Substitutions in a minibinder against a DUF86 domain-containing protein

The target is a DUF86 domain-containing protein from Bacteroidota, possibly a single domain of it.

Target sequence: MDNFTKKHLQDILNAIDDIETFFEGQPKLFEEFCRDIRLQRAIERCIEIIGEAMNRILKENKDIAITNARKIVDARNYIVHGYDSLSVDILWSIVVNHLPRLKNEVEKLLQE

Starting binder sequence: MRKLKFTEAARRSFSPRAVGLLLGGPDDPLSPEDRAELDRLAELIEAGEATLDDAERYIRLLEKAVDNLAGRPQKQAPTAHFARRFKRELAKAQ

This is the structural model for those sequences.
């Protein structure tokens, strides 16, 4: 795996780790998340970083073994220009349902 | 039939295609046929080609997904929230 792809995979992993830090010591409850605008904005920035890094990887390796890679990139597109925040329901689903799998897949790829 | 007119801001904020992030993966609460129909309707809504009937079918599939997620609150709650947001935007578009 080339250094370009490896760097962007590491950026994804670092951004996921940052998100997990934001939740440290707190239970993940959707209703509480909906009220925590600061947390939402911090996570949106991390999702933006993840989406951009994923987009750069996909330009070089469209068949990379990452589940839902295109959909993760597409989520970034709704954040990038400040027109709208990503909806809280979508943001939550990314964090709770998708990021753990993405982390495992990225870690596996970095060990190859 | 009359095409619905969602505002550009509503379409960007809502993003019917993003429903795949709520539902997709190994735990999809919809049958493959229902999921394909949901995705087709999402494309019509995103393209500005959806009728009121199309939007109502989209809502019914979302509500079916919510019902099928009973007992999985980490996925049910955000899916129900998404369905409520879409209903509000549909009401404005009529």
């Amino acid at each position: 795996m080339d250094n370009f792809t490896k760097k962007h995979l590491q950026d994804i992993l670092n951004a996921i780790d940052d998100i997990e830090t934001f939740f440290e010591g707190q239970p993940k409850l959707f209703e509480e998340f909906c009220r925590d605008i600061r947390l939402q904005r911090a996570i949106e920035r991390c999702i933006e970083i993840i989406g951009e890094a994923m987009n750069r990887i996909l330009k070089e390796n469209k068949d990379i073994a990452i589940t839902n890679a295109r959909k993760i990139v597409d989520a970034r597109n709704y954040i990038v220009h400040g027109y709208d925040s990503l909806s809280v329901d979508i943001l939550w689903s990314i964090v709770v349902n998708h990021l753990p799998r993405l982390k495992n897949e990225v870690e596996k790829l970095l060990q190859e | 039939m009359r095409k619905l007119k969602f505002t550009e801001a509503a379409r960007r904020s809502f993003s019917p295609r993003a429903v795949g992030l709520l539902l997709g993966g190994p735990d999809d609460p919809l049958s493959p046929e229902d999921r394909a129909e949901l995705d087709r309707l999402a494309e019509l809504i995103e393209a500005g080609e959806a009728t009121l009937d199309d939007a109502e079918r989209y809502i019914r599939l979302l509500e079916k997904a919510v019902d099928n997620l009973a007992g999985r609150p980490q996925k049910q709650a955000p899916t129900a929230h998404f369905a409520r947001r879409f209903k509000r935007e549909l009401a404005k578009a009529q």

All structures and binding outcomes are predictions drawn from a modeled interface, not measurements.

The first variant introduces P78→Q into the starting design, which serves as the initial template. P78, in binder helix 5, rests against target F30, D89 and W92. The variant ranks far lower and cannot be placed reliably on the target. The compact proline ring probably suits this largely aromatic patch better than a flexible, polar amide does.

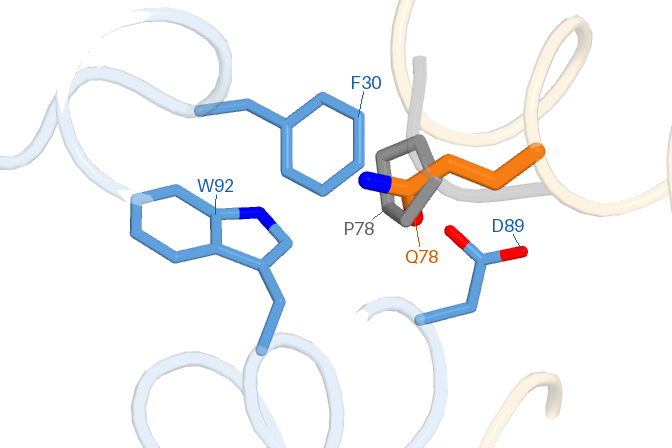
P78→Q beside target F30, D89 and W92, with the old side chain in gray, the new one in orange and target residues in blue. Here and below, any dashes link polar atoms that lie close in one sampled model; a bond that most other predictions lack is treated as absent in the text.

Q74→P/P78→V replaces the same proline along with binder Q74, which makes a backbone hydrogen bond to target W92 and touches target V96. The pair ranks far lower, with no dependable pose. A proline at 74 may distort helix 5, or branched valine may fit poorly at 78, but the two effects cannot be separated.

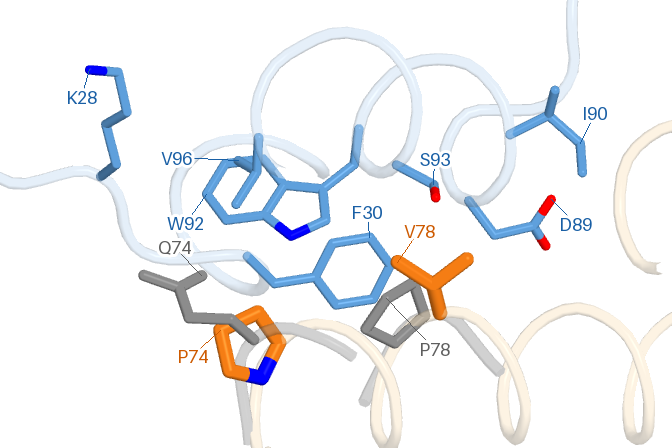
Q74→P/P78→V laid onto the template's pose, with target K28, F30, D89, I90, W92, S93 and V96.

L21→H/R85→M alters two helices. L21, in binder helix 2, contacts target K71, I90 and I94 and has a backbone hydrogen bond to target H98. R85, in helix 5, hydrogen-bonds to target S87 and forms a salt bridge with target D89. This variant ranks far lower, and its placement is uncertain. Losing either a hydrophobic contact or a charge pair could be responsible.

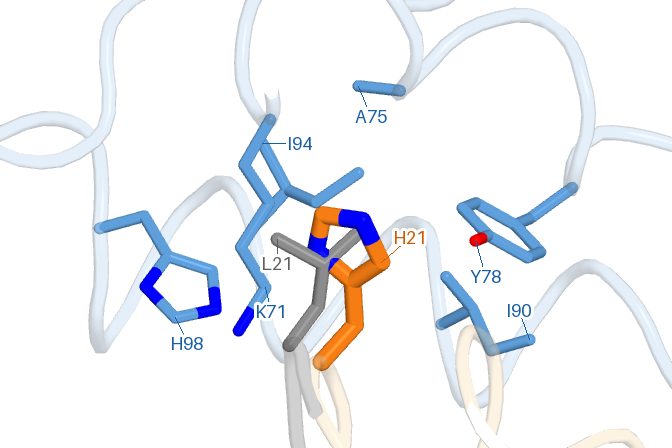
L21→H among target K71, A75, Y78, I90, I94 and H98.

In G20→F/L21→F, that leucine and the preceding glycine, which only grazes target K71, both become aromatic. The variant ranks far higher and becomes the template. F20 lies against target N68, K71 and H98. F21 keeps the leucine's partners, adds packing with target A75, Y78 and H98, and gains a backbone hydrogen bond to target N97. A close approach of like charges, binder R35 and target K71, also disappears. The rings probably bury more surface, though neither can be credited alone.

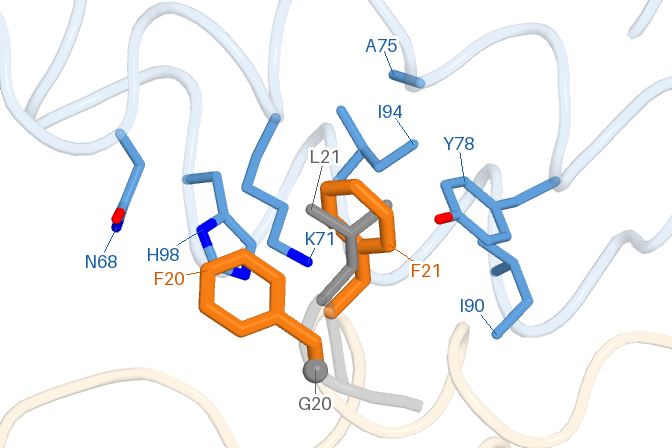
G20→F/L21→F with target N68, K71, A75, Y78, I90, I94 and H98.

F21→W enlarges the ring that sits among target K71, A75, Y78, I90, I94 and H98. It ranks higher and is carried forward, so the template now holds F20 and W21. The tryptophan reaches target I72 while giving up target Y78 and the backbone bond to target N97, and binder F20 gains a backbone hydrogen bond to target H98. The larger indole likely fills this mostly hydrophobic pocket between target helices more completely.

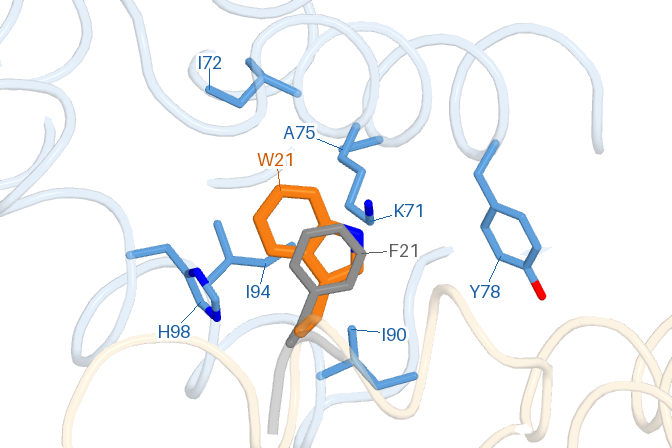
F21→W with target K71, I72, A75, Y78, I90, I94 and H98.

K64→R/H81→S pairs a helix 4 position that has no stable target contact with binder H81, which touches target F30 and D89 and hydrogen-bonds to the latter. The ranking is essentially unchanged, and the template is kept. Serine retains the histidine's contacts, R64 stays out of the interface, and binder Q74 gains a hydrogen bond to the backbone of target K28. In this combination, a hydroxyl appears able to stand in for the imidazole.

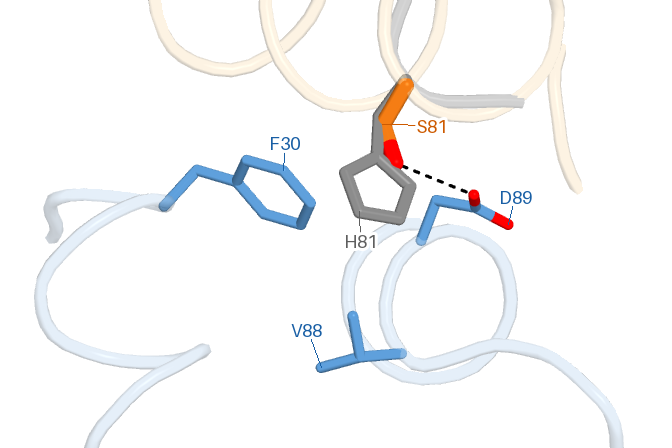
H81→S beside target F30, V88 and D89.

R12→M/F20→G changes binder R12, which just brushes target Y78, and removes the ring that covers target N68, K71 and H98. The result ranks lower. M12 is as peripheral as the arginine, while G20 makes only a backbone hydrogen bond to target K71. Binder R17 also loses target D74, and binder L22 its backbone bond to target N97. The missing ring is the likelier cause, although it is not tested alone.

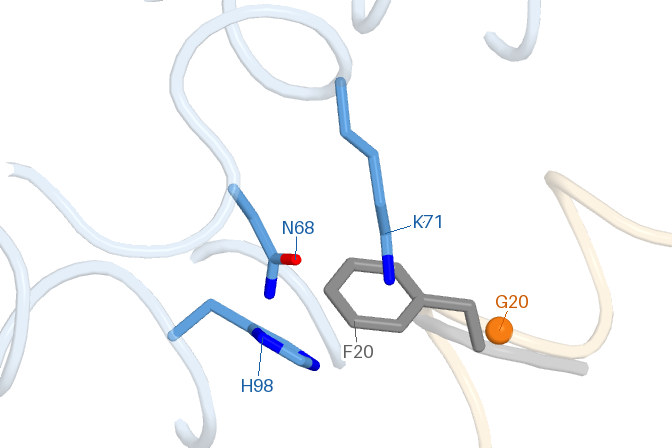
F20→G with target N68, K71 and H98.

R17→A shortens a helix 2 side chain that lies along target D74 and Y78. This variant ranks level with the template and is not adopted. Alanine still touches target Y78 but no longer reaches the aspartate, suggesting that the arginine's length and charge contribute little.

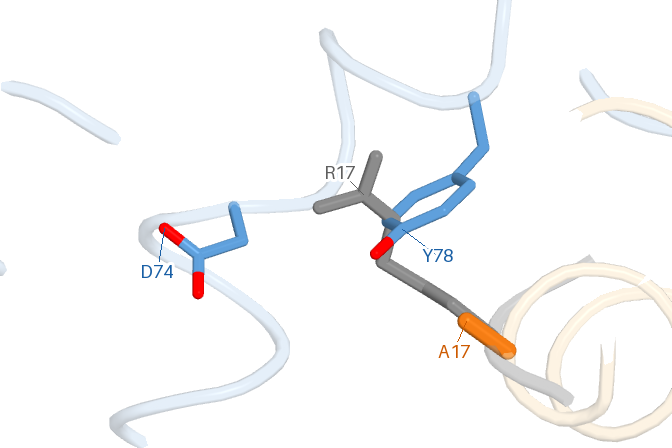
R17→A next to target D74 and Y78.

S13→F/W21→S combines a substitution at binder S13, in marginal contact with target Y78, with replacement of the tryptophan held among target K71, I72, A75, I90, I94 and H98. It ranks far lower, and no reliable pose emerges. A small, polar serine would leave the pocket largely empty, which is a plausible cause, though added bulk at 13 may contribute.

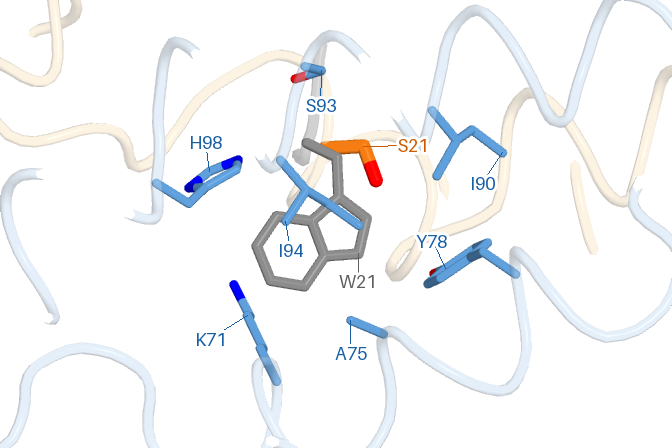
W21→S with target K71, A75, Y78, I90, S93, I94 and H98.

With R17→I, a branched hydrophobic residue replaces the arginine beside target D74 and Y78. The ranking hardly moves, and the template stands. Isoleucine contacts target K71 and Y78, and binder Q74 picks up a hydrogen bond to the backbone of target K28. Position 17 seems to accept quite different side chains without benefiting from them.

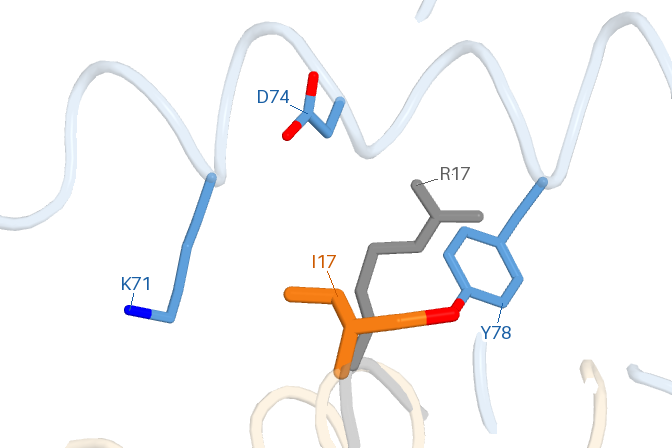
R17→I with target K71, D74 and Y78.

L22→R/P78→Y replaces binder L22, which in this template makes a backbone hydrogen bond to target N97, and the proline seated on target F30, D89 and W92. The variant ranks far lower. Even so, R22 forms a salt bridge with target D89, and the new tyrosine meets target F30 and W92 and hydrogen-bonds to target S93 and N97. Lost are the backbone bonds from binder F20 and Q74 to target H98 and W92, and the contact of binder A77 with target F30. The longer side chains may gain their polar contacts by disturbing the fit of both helices.

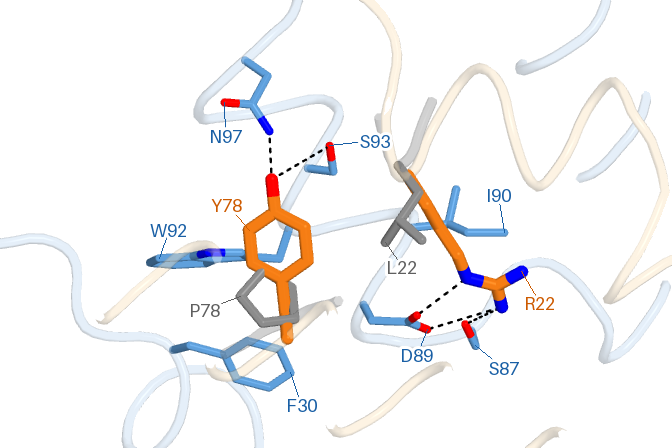
L22→R/P78→Y with target F30, S87, D89, I90, W92, S93 and N97.

F20→Y/H81→S adds a hydroxyl to the ring on target N68, K71 and H98 and replaces the histidine on target F30 and D89. It ranks about the same as the template, which is retained. Y20 preserves the phenylalanine's contacts and adds a hydrogen bond to target N68, while S81 still bonds to target D89. Either aromatic ring appears serviceable at 20, with no evident net gain from the pair.

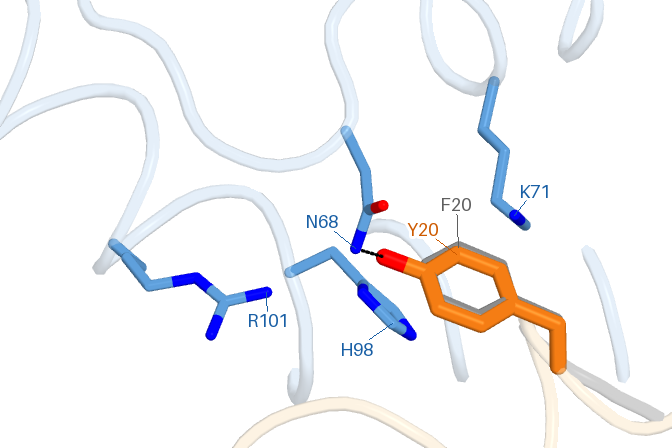
F20→Y with target N68, K71, H98 and R101.

H81→S is next made alone, again replacing the histidine that touches target F30 and bonds to target D89. This variant ranks far lower. Serine keeps those local contacts, but binder R17 loses target D74, binder F20 its backbone bond to target H98, and binder R85 its hydrogen bond to target S87. The contacts at 81 do not explain why serine is tolerated alongside K64→R or F20→Y but not by itself, so it is an unreliable replacement.

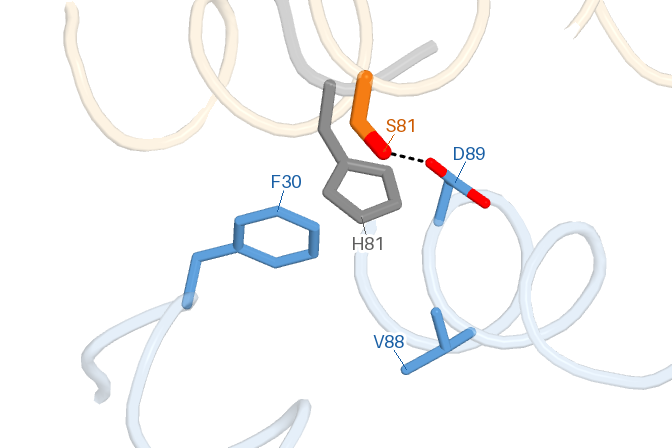
H81→S as a single substitution, with target F30, V88 and D89.

W21→H/G24→K exchanges the pocket tryptophan for a smaller ring and changes a binder loop glycine that skims target H98. The pair ranks lower. H21 touches target K71, A75, Y78 and I94 but not I72 or I90, and K24 makes only glancing contact with target N97 and H98. The backbone bond from binder F20 to target H98 is lost. The more polar imidazole probably fills only part of the space that the indole occupies.

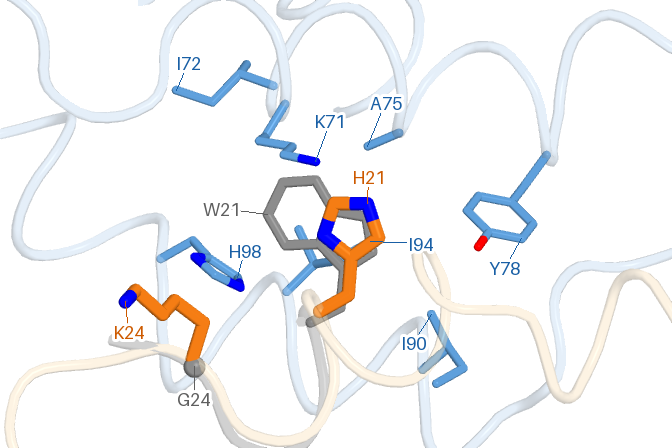
W21→H/G24→K with target K71, I72, A75, Y78, I90, I94 and H98.

G24→F/H81→A alters the same glycine near target H98, together with the histidine that bonds to target D89. It ranks far lower than the template. F24 finds no lasting contact, and A81 touches only target F30. In helix 2, F20 loses target H98 and W21 loses target I90. Alanine's inability to make a side-chain hydrogen bond to the aspartate may matter, as may the loss of a flexible glycine from the loop.

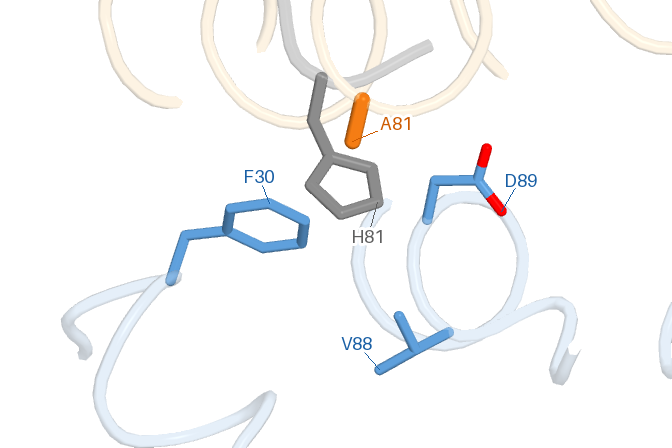
H81→A with target F30, V88 and D89.

L22→N puts a polar side chain of similar size in place of the leucine whose backbone bond reaches target N97. The substitution ranks far lower. Asparagine keeps that bond and adds one to target S93, but binder R17 loses target D74, and the hydrogen bonds from binder F20 and R85 to target H98 and S87 disappear. The leucine may help position helix 2 through hydrophobic packing within the binder, which would also fit the result with arginine here.

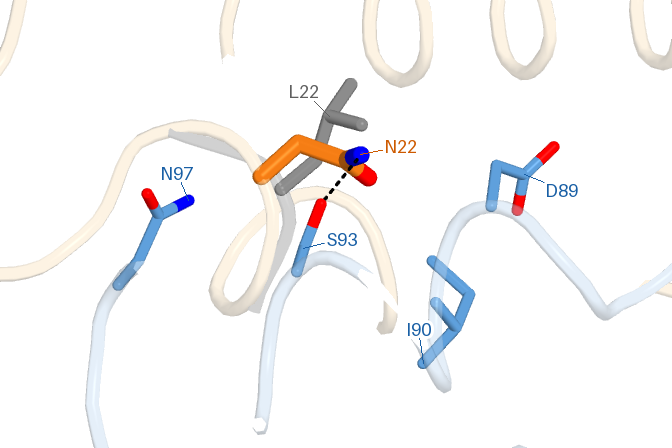
L22→N with target D89, I90, S93 and N97.

R17→V/G25→H changes the arginine on target D74 and Y78 and a binder loop glycine at the edge of target H98. Its rank is about even with the template's, and neither substitution is kept. V17 touches target Y78, while H25 contacts target H98 and R101 and hydrogen-bonds to the latter. These additions may be offset by the loss of the backbone bonds from binder F20 and L22 to target H98 and N97.

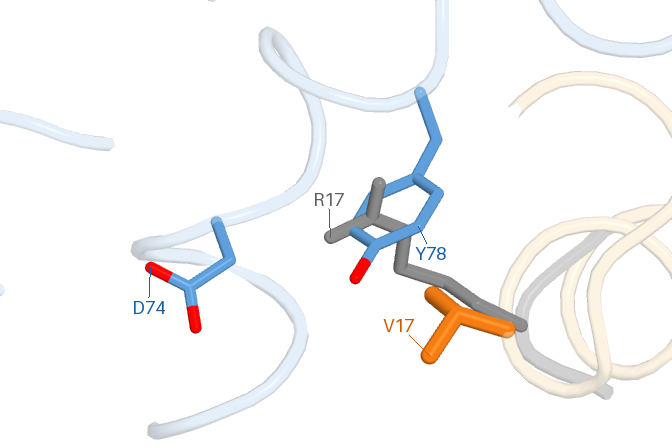
R17→V beside target D74 and Y78.

A9→Y places a large ring at a binder helix 1 position with no consistent target contact. No appreciable change in rank follows, and the template remains. The tyrosine also fails to engage the target, although binder A18 and Q74 gain contacts with target Y78 and W92, respectively. Position 9 probably lies outside the useful interface.

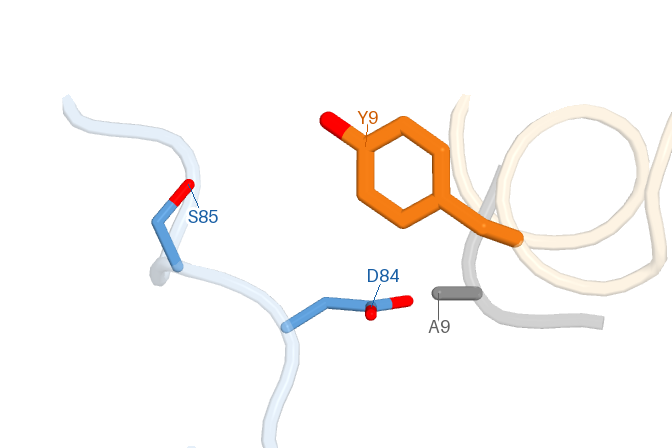
A9→Y with target D84 and S85.

F82→L replaces a helix 5 ring that lies against target D89 and I90, at a position with a backbone hydrogen bond to that aspartate. This variant ranks far lower. Leucine loses these contacts and only grazes target L86, while the hydrogen bonds from binder L22 and R85 to target N97 and S87 also go. Hydrophobic character alone seems insufficient, and the reach and flat face of the phenyl ring are probably needed.

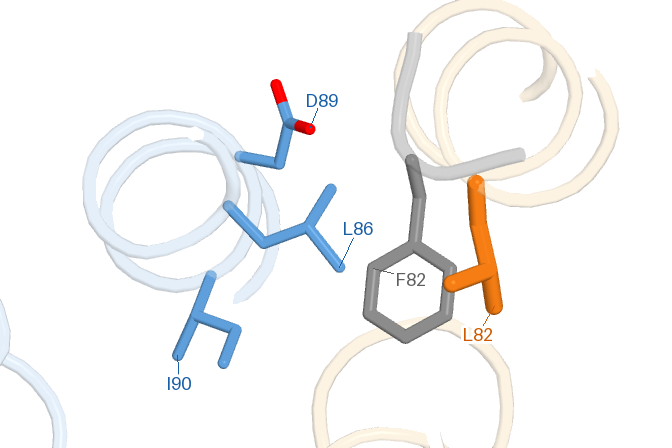
F82→L with target L86, D89 and I90.

The best design overall carries G20→F/L21→W relative to the start. It ranks far higher than the starting design, and its interface is predicted with confidence.

Final binder sequence: MRKLKFTEAARRSFSPRAVFWLLGGPDDPLSPEDRAELDRLAELIEAGEATLDDAERYIRLLEKAVDNLAGRPQKQAPTAHFARRFKRELAKAQ

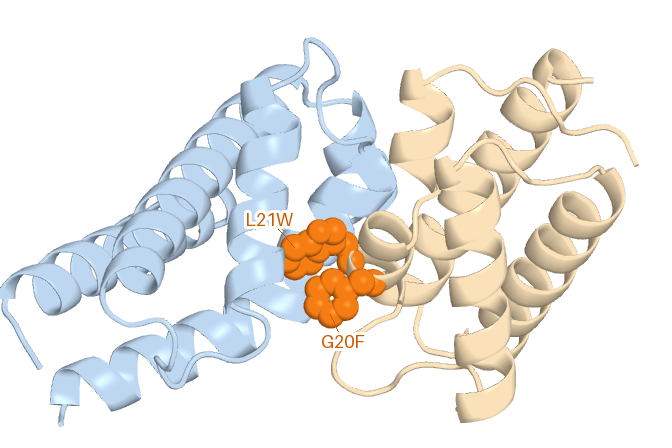
The final complex, with the target in pale blue, the binder in pale orange and side chains that differ from the start as orange spheres.

The predictions favor a binder that engages this target through two helices. On helix 2, they favor a large aromatic residue at 21, with tryptophan the best of those tried, in the pocket formed by target K71, I72, A75, I90, I94 and H98. They also favor phenylalanine, or possibly tyrosine, at 20 against target N68, K71 and H98, and leucine at 22. On helix 5, the preferred set is a compact P78 against target F30 and W92, an aromatic F82 against target D89 and I90, and H81 and R85 offering a hydrogen bond and a positive charge to target D89.

Binder positions 9, 17, 25 and 64 accept the substitutions tried without a predicted gain. The changes to avoid are small or polar residues at 21, polar ones at 22, removal of the rings at 20, 81 or 82, and replacement of P78 or R85, although the evidence at 20 and 85 and for polar residues at 21 comes only from paired substitutions. New hydrogen bonds or salt bridges bring no predicted benefit in variants that give up existing contacts along these two helices.